# Designing a minibinder for a DUF1801 domain-containing protein

The starting design is a helical minibinder of 75 residues that lays its second and third helices against a DUF1801 domain-containing protein. Every structure and binding outcome here is computed, and none has been measured.

Target sequence: MSDMRETLMSIVACEVMDAEATADAIIAALPDMVEPLQWDGPNCGIWDAGKRFHGDCAAYKIIWDLGRNETYTAYFGNKRLGVFDGLEAAKAAAQTHHTAAILSAFGVQGGEA

Starting design: MSIKEKMDEKMEEFKTFVRESGVSDSELIKKGIIMFNAFKLILDFIAPKNQEKLFMNLEIYALALKKEIERKKNQ

In binder helix 2, Met35, Phe39 and Ile42 gather around target Phe106, while Phe45 rests on target Phe53, His98 and Ile102. The following loop and the start of helix 3 surround target Met33, and helix 3 continues past target Ile26, Thr22 and Ala19.

Each design makes three swaps in the template, meaning the best design so far. Swaps always refer to the binder, and target residues are marked as such.

## Design 1: D44L, A47S, E68D

Asp44 grazes target Arg52 and Phe53, while Ala47 and Glu68 hydrogen-bond to the backbones of target Met33 and Ala19, respectively. Might this variant be expected to bind more poorly?

Prediction: Yes, poorer binding is expected, so the template stays.

Leu44 finds no lasting contact, and Ser47 loses the backbone bond. Asp68 keeps its bond but sits near target Asp18. A looser loop and repulsion between the acids may both contribute.

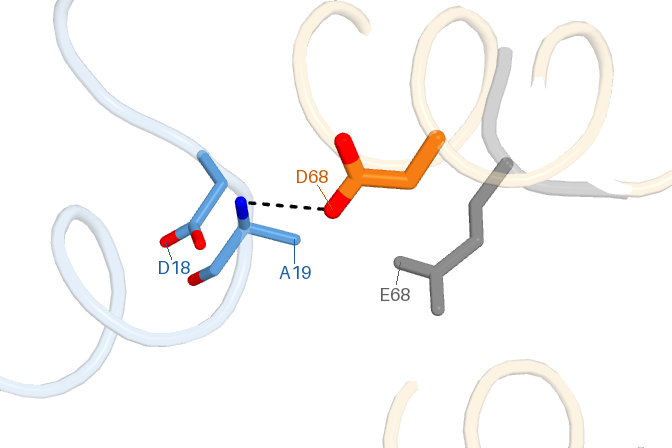
E68D beside target Asp18 and Ala19, with the old side chain gray, the new one orange and target residues blue. These views use one predicted model apiece and draw its polar contacts as dashes; the text goes by what most predictions agree on, which may be fewer bonds.

## Design 2: I42V, K53E, A64S

Ile42 touches target Leu30, Ile102 and Phe106, Lys53 lies on target Met33, and Ala64 meets target Ala19 and Thr22. How do these swaps alter the interaction?

Prediction: It is greatly diminished, and the swaps are dropped.

The binder can no longer be placed reliably, so no contacts are available to explain the loss.

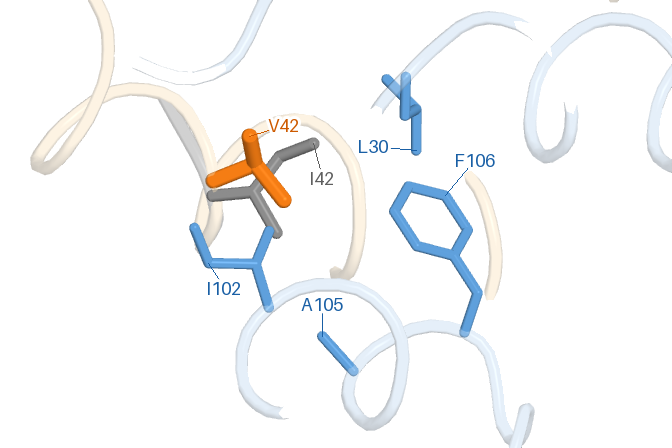
I42V overlaid on the template's pose, near target Leu30, Ile102 and Phe106.

## Design 3: F45H, K53R, A64D

Phe45 rests on target Phe53, His98 and Ile102, Lys53 on target Met33, and Ala64 on target Ala19 and Thr22. Is binding preserved, improved or reduced?

Prediction: Sharply reduced, leaving the template unchanged.

No dependable arrangement emerges. One possible cost is pressing a charged aspartate into space that held only a methyl group.

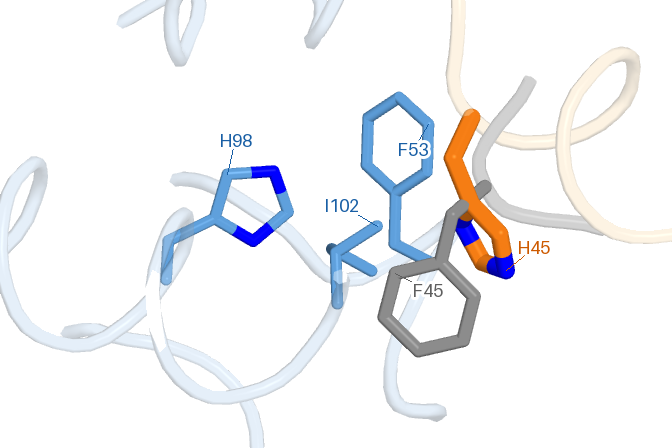
F45H with target Phe53, His98 and Ile102.

## Design 4: I42H, F45P, I46T

Ile42 and Phe45 share target Ile102, and Ile46 in the loop touches target Met33 and Val34. How does this design compare with the template?

Prediction: It probably falls far short, and is set aside.

Its position on the target is uncertain. Three large nonpolar side chains disappear together, and proline may also distort the end of helix 2.

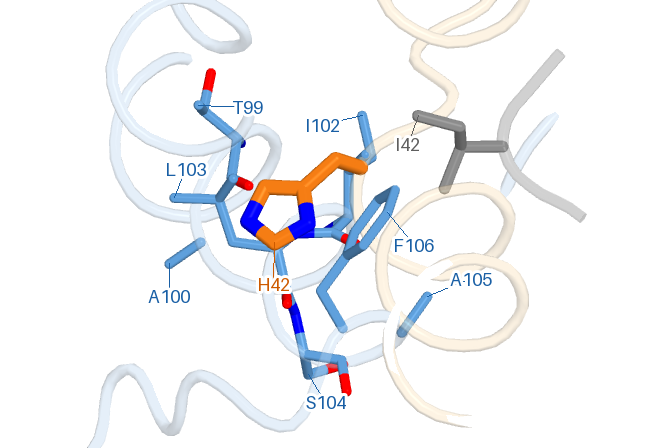
I42H overlaid on the template's pose, near target Ile102, Ala105 and Phe106.

## Design 5: I46L, A47K, I60D

Ile46 and Ala47 hold the loop against target Met33 to Glu35, while Ile60 brushes target Met9, Val12 and Thr22. Do these swaps improve recognition?

Prediction: No, recognition worsens greatly, and the template stands.

With no reliable placement, the cause is open. Aspartate may be a poor fit for the largely nonpolar surroundings of position 60.

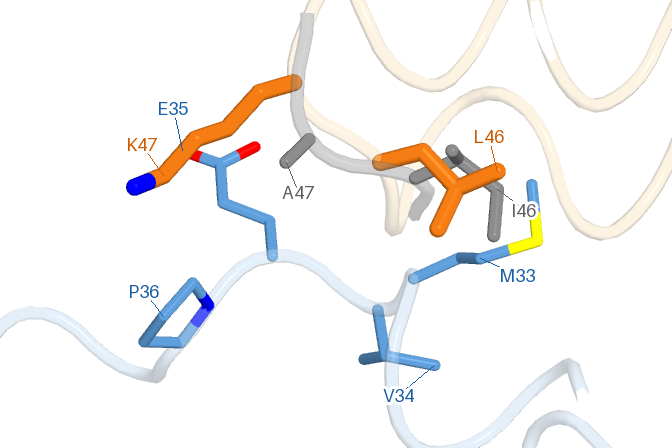
I46L and A47K overlaid on the template's pose, beside target Met33, Val34 and Glu35.

## Design 6: D44Y, F45Y, I60A

Phe45 sits against target Phe53, His98 and Ile102, whereas Asp44 and Ile60 make only glancing contacts. Should weaker binding be expected?

Prediction: Yes, much weaker, so nothing is carried forward.

The modelled complex is too uncertain to tell whether the tyrosines or the smaller residue at 60 matter more.

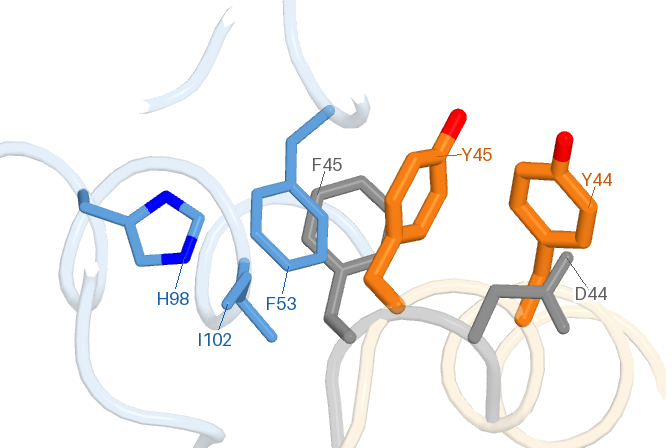
F45Y and D44Y overlaid on the template's pose, near target Phe53, His98 and Ile102.

## Design 7: I60N, A64Y, L65F

Along helix 3, Ile60 skims target Val12, and Ala64 and Leu65 both touch target Ala19. What happens to the interaction?

Prediction: It is severely diminished, and the template is retained.

The binder finds no convincing position. Two added rings could crowd a place where the helices approach closely.

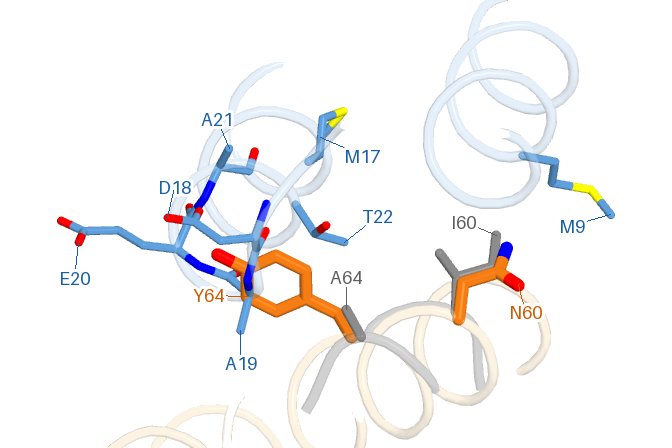
A64Y and I60N overlaid on the template's pose, near target Met9, Ala19 and Thr22.

## Design 8: A38G, F45E, L54F

Ala38 touches target Ala105 and Phe106, Phe45 lies on target Phe53, His98 and Ile102, and Leu54 meets target Met33. Does binding hold, rise or fall?

Prediction: It improves, and this design becomes the template.

Glu45 forms a salt bridge with target Arg52, while keeping a backbone bond to target Glu35 and contact with target Phe53 and Ile102. Phe54 reaches target Leu30 as well as Met33. Gly38 makes little contact, but binder Ile34 now meets target Phe106. Binder Asp44 gains a backbone hydrogen bond to target Arg52, although binder Ile46 leaves target Val34.

Charge pairing and wider nonpolar contact plausibly help, but no single swap can be credited.

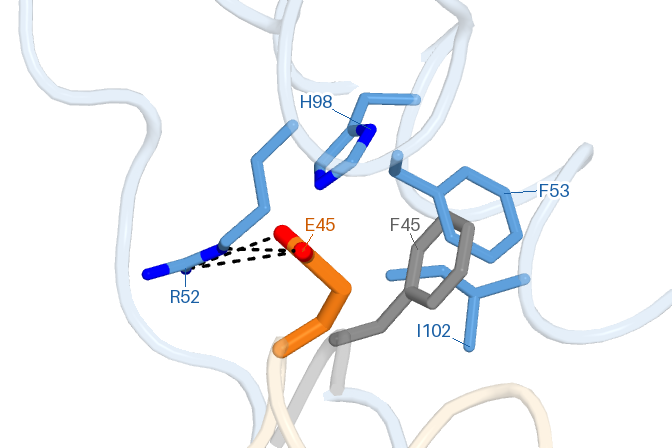
F45E with target Arg52, Phe53, His98 and Ile102.

## Design 9: K31H, I42T, K67R

Lys31 grazes target Ala23, Ile42 contacts target Leu30, Phe53, Ile102 and Phe106, and Lys67 rests on target Glu15. How does this design fare against the template?

Prediction: It probably outperforms it, and takes over as the template.

Arg67 hydrogen-bonds to the backbones of target Ala13 and Met17. Thr42 gives up target Leu30 but keeps the other partners, and His31 touches only lightly. Binder Phe54 gains target Phe106, and binder Glu45 gains target His98. Arginine's several hydrogen-bond donors may secure the far end of helix 3, though its effect is not isolated.

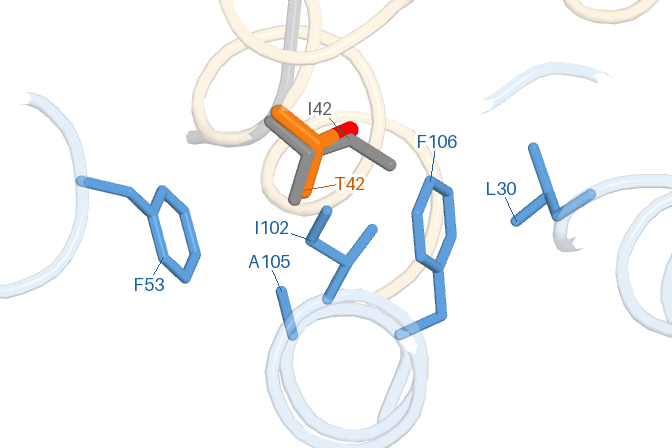
I42T among target Leu30, Phe53, Ile102 and Phe106.

## Design 10: T42W, E59A, A64R

Thr42 sits among target Phe53, Ile102 and Phe106, Glu59 touches target Met9, and Ala64 faces target Thr22. Is the target recognized better?

Prediction: No, far worse, so design 9 remains the template.

No trustworthy complex results. Tryptophan and arginine are much larger than the residues they replace and may hold the surfaces apart.

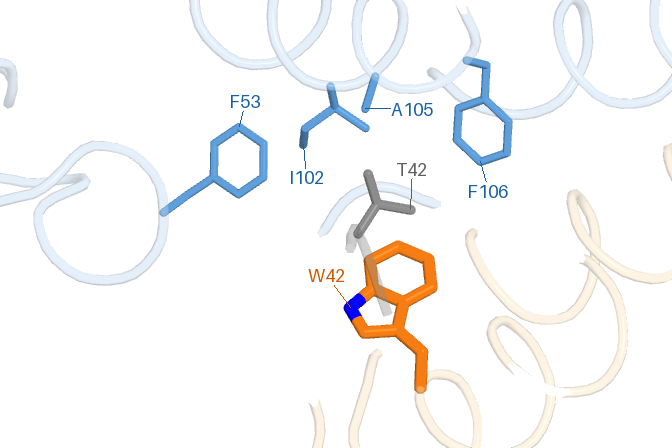
T42W overlaid on the template's pose, near target Phe53, Ile102 and Phe106.

## Design 11: M35F, E45Y, N57L

Met35 touches target Ala23 and Phe106, Glu45 pairs with target Arg52, and Asn57 meets target Ile26. Might this variant bind more poorly?

Prediction: Yes, poorer binding is expected, and the swaps are discarded.

Phe35 adds target Ile26 and Ile27, and Leu57 adds target Met33. However, the salt bridge and binder Asp44's backbone bond to target Arg52 both vanish, as do contacts from binder Ile34 and Leu65. The extra nonpolar contact apparently does not repay these losses.

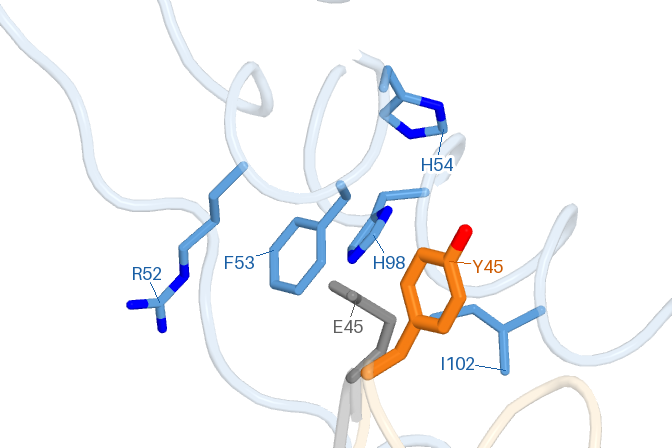
E45Y with target Arg52, Phe53, His98 and Ile102.

## Design 12: Y61L, L65N, R67F

Tyr61 covers target Ala19, Thr22 and Ala23, Leu65 touches target Ala19, and Arg67 bonds to the target backbone. How does the interaction change?

Prediction: It is greatly diminished, and the template holds.

The binder shifts. Leu61 loses target Ala19, which Asn65 only brushes, and Phe67 lies on target Val12 and Ala13 without hydrogen bonds. Helix 3 seems less firmly anchored.

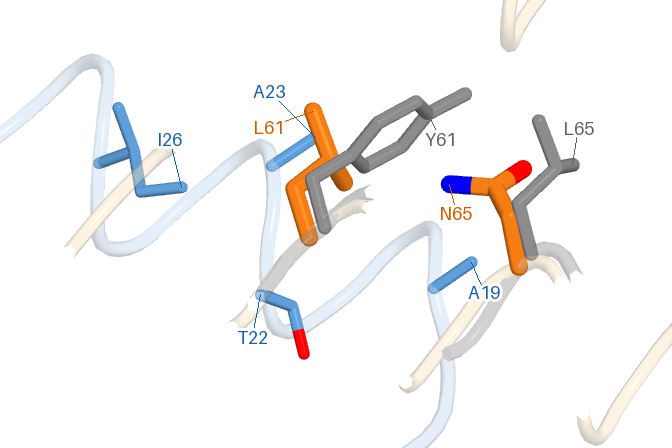
Y61L and L65N with target Ala19, Thr22, Ala23 and Ile26.

## Design 13: G38L, A47Y, R67H

Gly38 skims target Ala105 and Phe106, Ala47 bonds to target Met33, and Arg67 to target Ala13 and Met17. Is binding preserved, improved or reduced?

Prediction: Heavily reduced, so the swaps are not kept.

The placement is unreliable. Bulk at 38 and 47 may obstruct close approach, and histidine lacks arginine's reach.

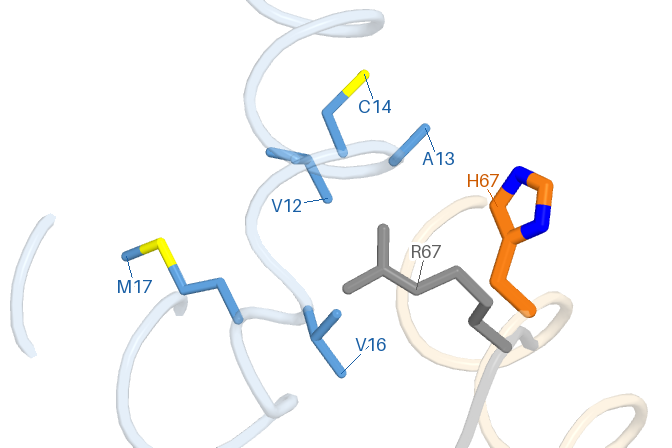
R67H overlaid on the template's pose, near target Val12, Ala13 and Met17.

## Design 14: G38A, E45Y, R67K

Gly38 lies near target Ala105 and Phe106, Glu45 pairs with target Arg52, and Arg67 bridges target Ala13 and Met17. How does this design measure up?

Prediction: It probably underperforms by a wide margin, and the template stays.

Ala38 restores contact with target Ala105 and Phe106, but binder Ile34 loses the latter. Both polar links to target Arg52 disappear, and Lys67 bonds only to target Ala13. Weaker anchoring at both ends of the interface is a likely explanation.

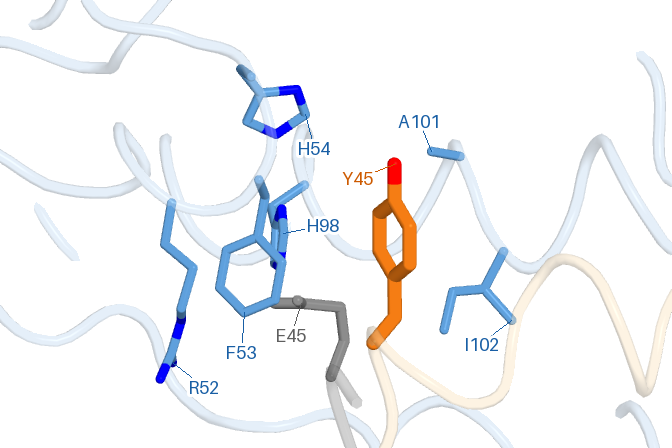
E45Y beside target Arg52, Phe53, His98 and Ile102.

## Design 15: N50L, Y61M, R71L

Asn50 bonds to the backbone of target Met33, Tyr61 covers target Ala19, Thr22 and Ala23, and Arg71 has no regular partner. Does recognition improve?

Prediction: No, it worsens sharply, and the design is dropped.

No clear binding arrangement appears. Leucine cannot supply asparagine's side-chain hydrogen bond, and losing the tyrosine ring may add to the cost.

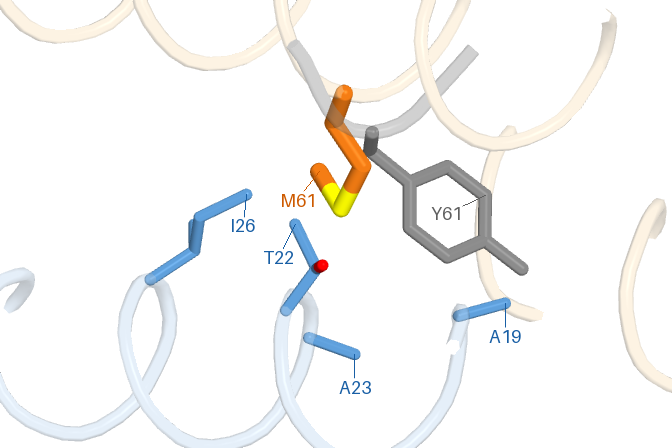
Y61M overlaid on the template's pose, near target Ala19, Thr22 and Ala23.

## Design 16: K15R, T42V, A64S

Lys15 in helix 1 makes no lasting contact, Thr42 touches target Phe53, Ile102 and Phe106, and Ala64 meets target Thr22. Is poorer binding likely?

Prediction: Yes, far poorer, leaving the template in place.

These modest swaps leave the binder without a dependable position, so contacts offer no explanation. Design 2 also combines Val42 with Ser64 and fares similarly.

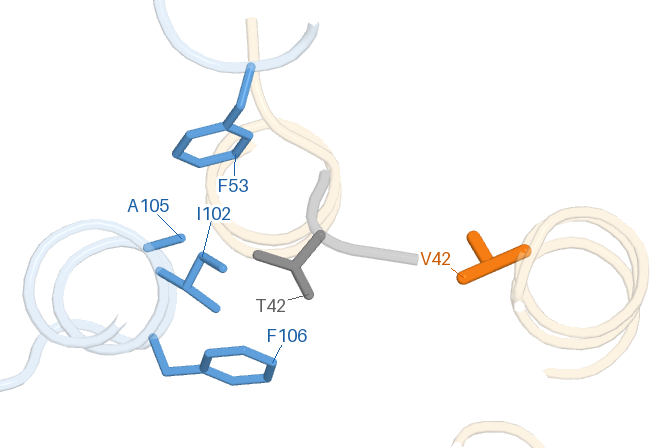
T42V overlaid on the template's pose, near target Phe53, Ile102 and Phe106.

## Design 17: M35V, A47Q, L65Q

Met35 spans target Ala23 and Phe106, Ala47 lies against target Glu35, and Leu65 against target Ala19. How is the interaction affected?

Prediction: It is strongly diminished, and the template is kept.

The complex is uncertain. Valine may be too short to replace methionine, and glutamine brings polar groups to contacts previously made by nonpolar side chains.

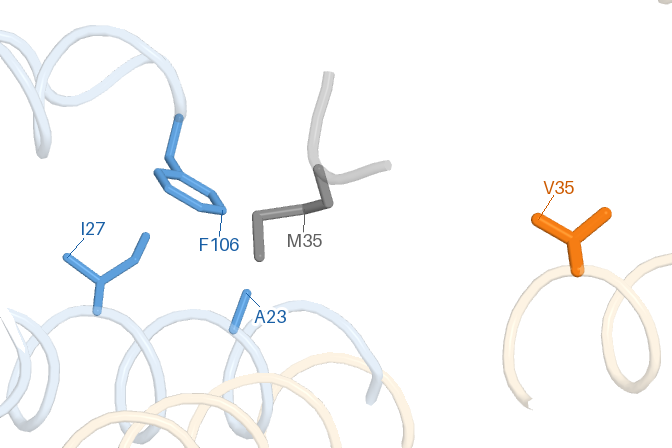
M35V overlaid on the template's pose, near target Ala23, Ile27 and Phe106.

## Design 18: L41F, E45Y, R67K

Leu41 grazes target Phe53, Glu45 pairs with target Arg52, and Arg67 bonds to target Ala13 and Met17. Does binding hold, rise or fall?

Prediction: It falls, and the swaps are left behind.

Phe41 finds no steady partner, and Lys67 merely brushes target Val12. Tyr45 gains a hydrogen bond to the backbone of target Phe53, which seemingly cannot offset the lost links to target Arg52, Ala13 and Met17.

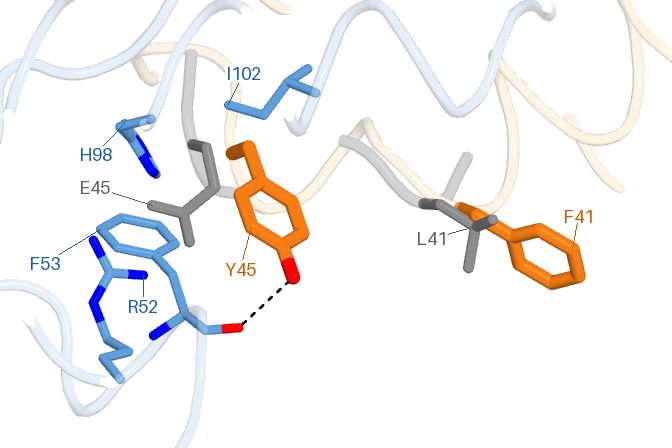
E45Y and L41F with target Arg52, Phe53, His98 and Ile102.

## Design 19: T42I, A64S, R67K

Thr42 contacts target Phe53, Ile102 and Phe106, Ala64 touches target Thr22, and Arg67 holds the target backbone. How does this design compare with the template?

Prediction: It probably does far worse, and is not adopted.

The binder cannot be placed with confidence. Ile42 and Lys67 are both tolerated in earlier templates, so suspicion falls on Ser64, although that swap is never tested alone.

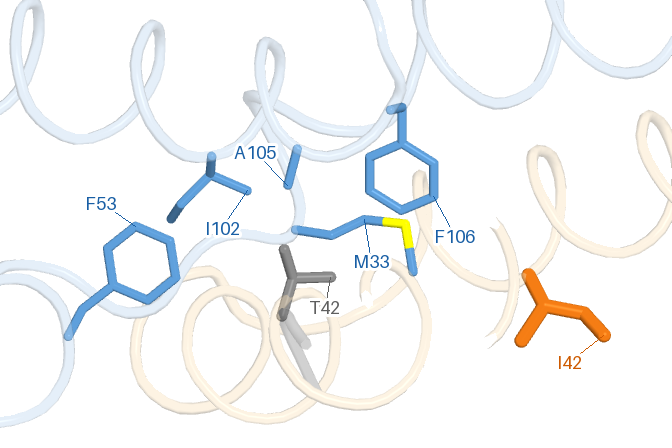
T42I overlaid on the template's pose, near target Phe53, Ile102 and Phe106.

## What the target wants from a binder

Design 9 is the best overall and is predicted to bind far better than the start. It carries K31H, A38G, I42T, F45E, L54F and K67R.

Final design: MSIKEKMDEKMEEFKTFVRESGVSDSELIKHGIIMFNGFKLTLDEIAPKNQEKFFMNLEIYALALKREIERKKNQ

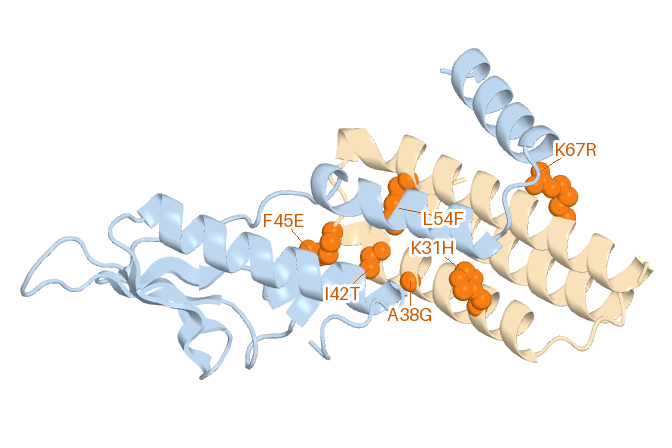
The final complex, with the target pale blue, the binder pale orange and side chains that differ from the start as orange spheres.

The predictions favor a nonpolar center, with binder Ile34, Met35, Phe39 and Phe54 around target Phe106, accompanied by glycine at 38 and a compact threonine at 42. They also favor polar anchors at either end: glutamate at 45 for target Arg52, and arginine at 67 for the backbone of target Ala13 and Met17. Binder Ala47 and Asn50 hydrogen-bond to target Met33, while binder Ile60, Tyr61, Ala64 and Leu65 give helix 3 a close-fitting, largely nonpolar face.

The predictions disfavor designs that enlarge Ala47 or Ala64, make Ile60 small or polar, put a ring at 42, remove the ring at 61, or give up either anchor, even for added nonpolar contact. Because the swaps always come in groups, each of these preferences is an inference.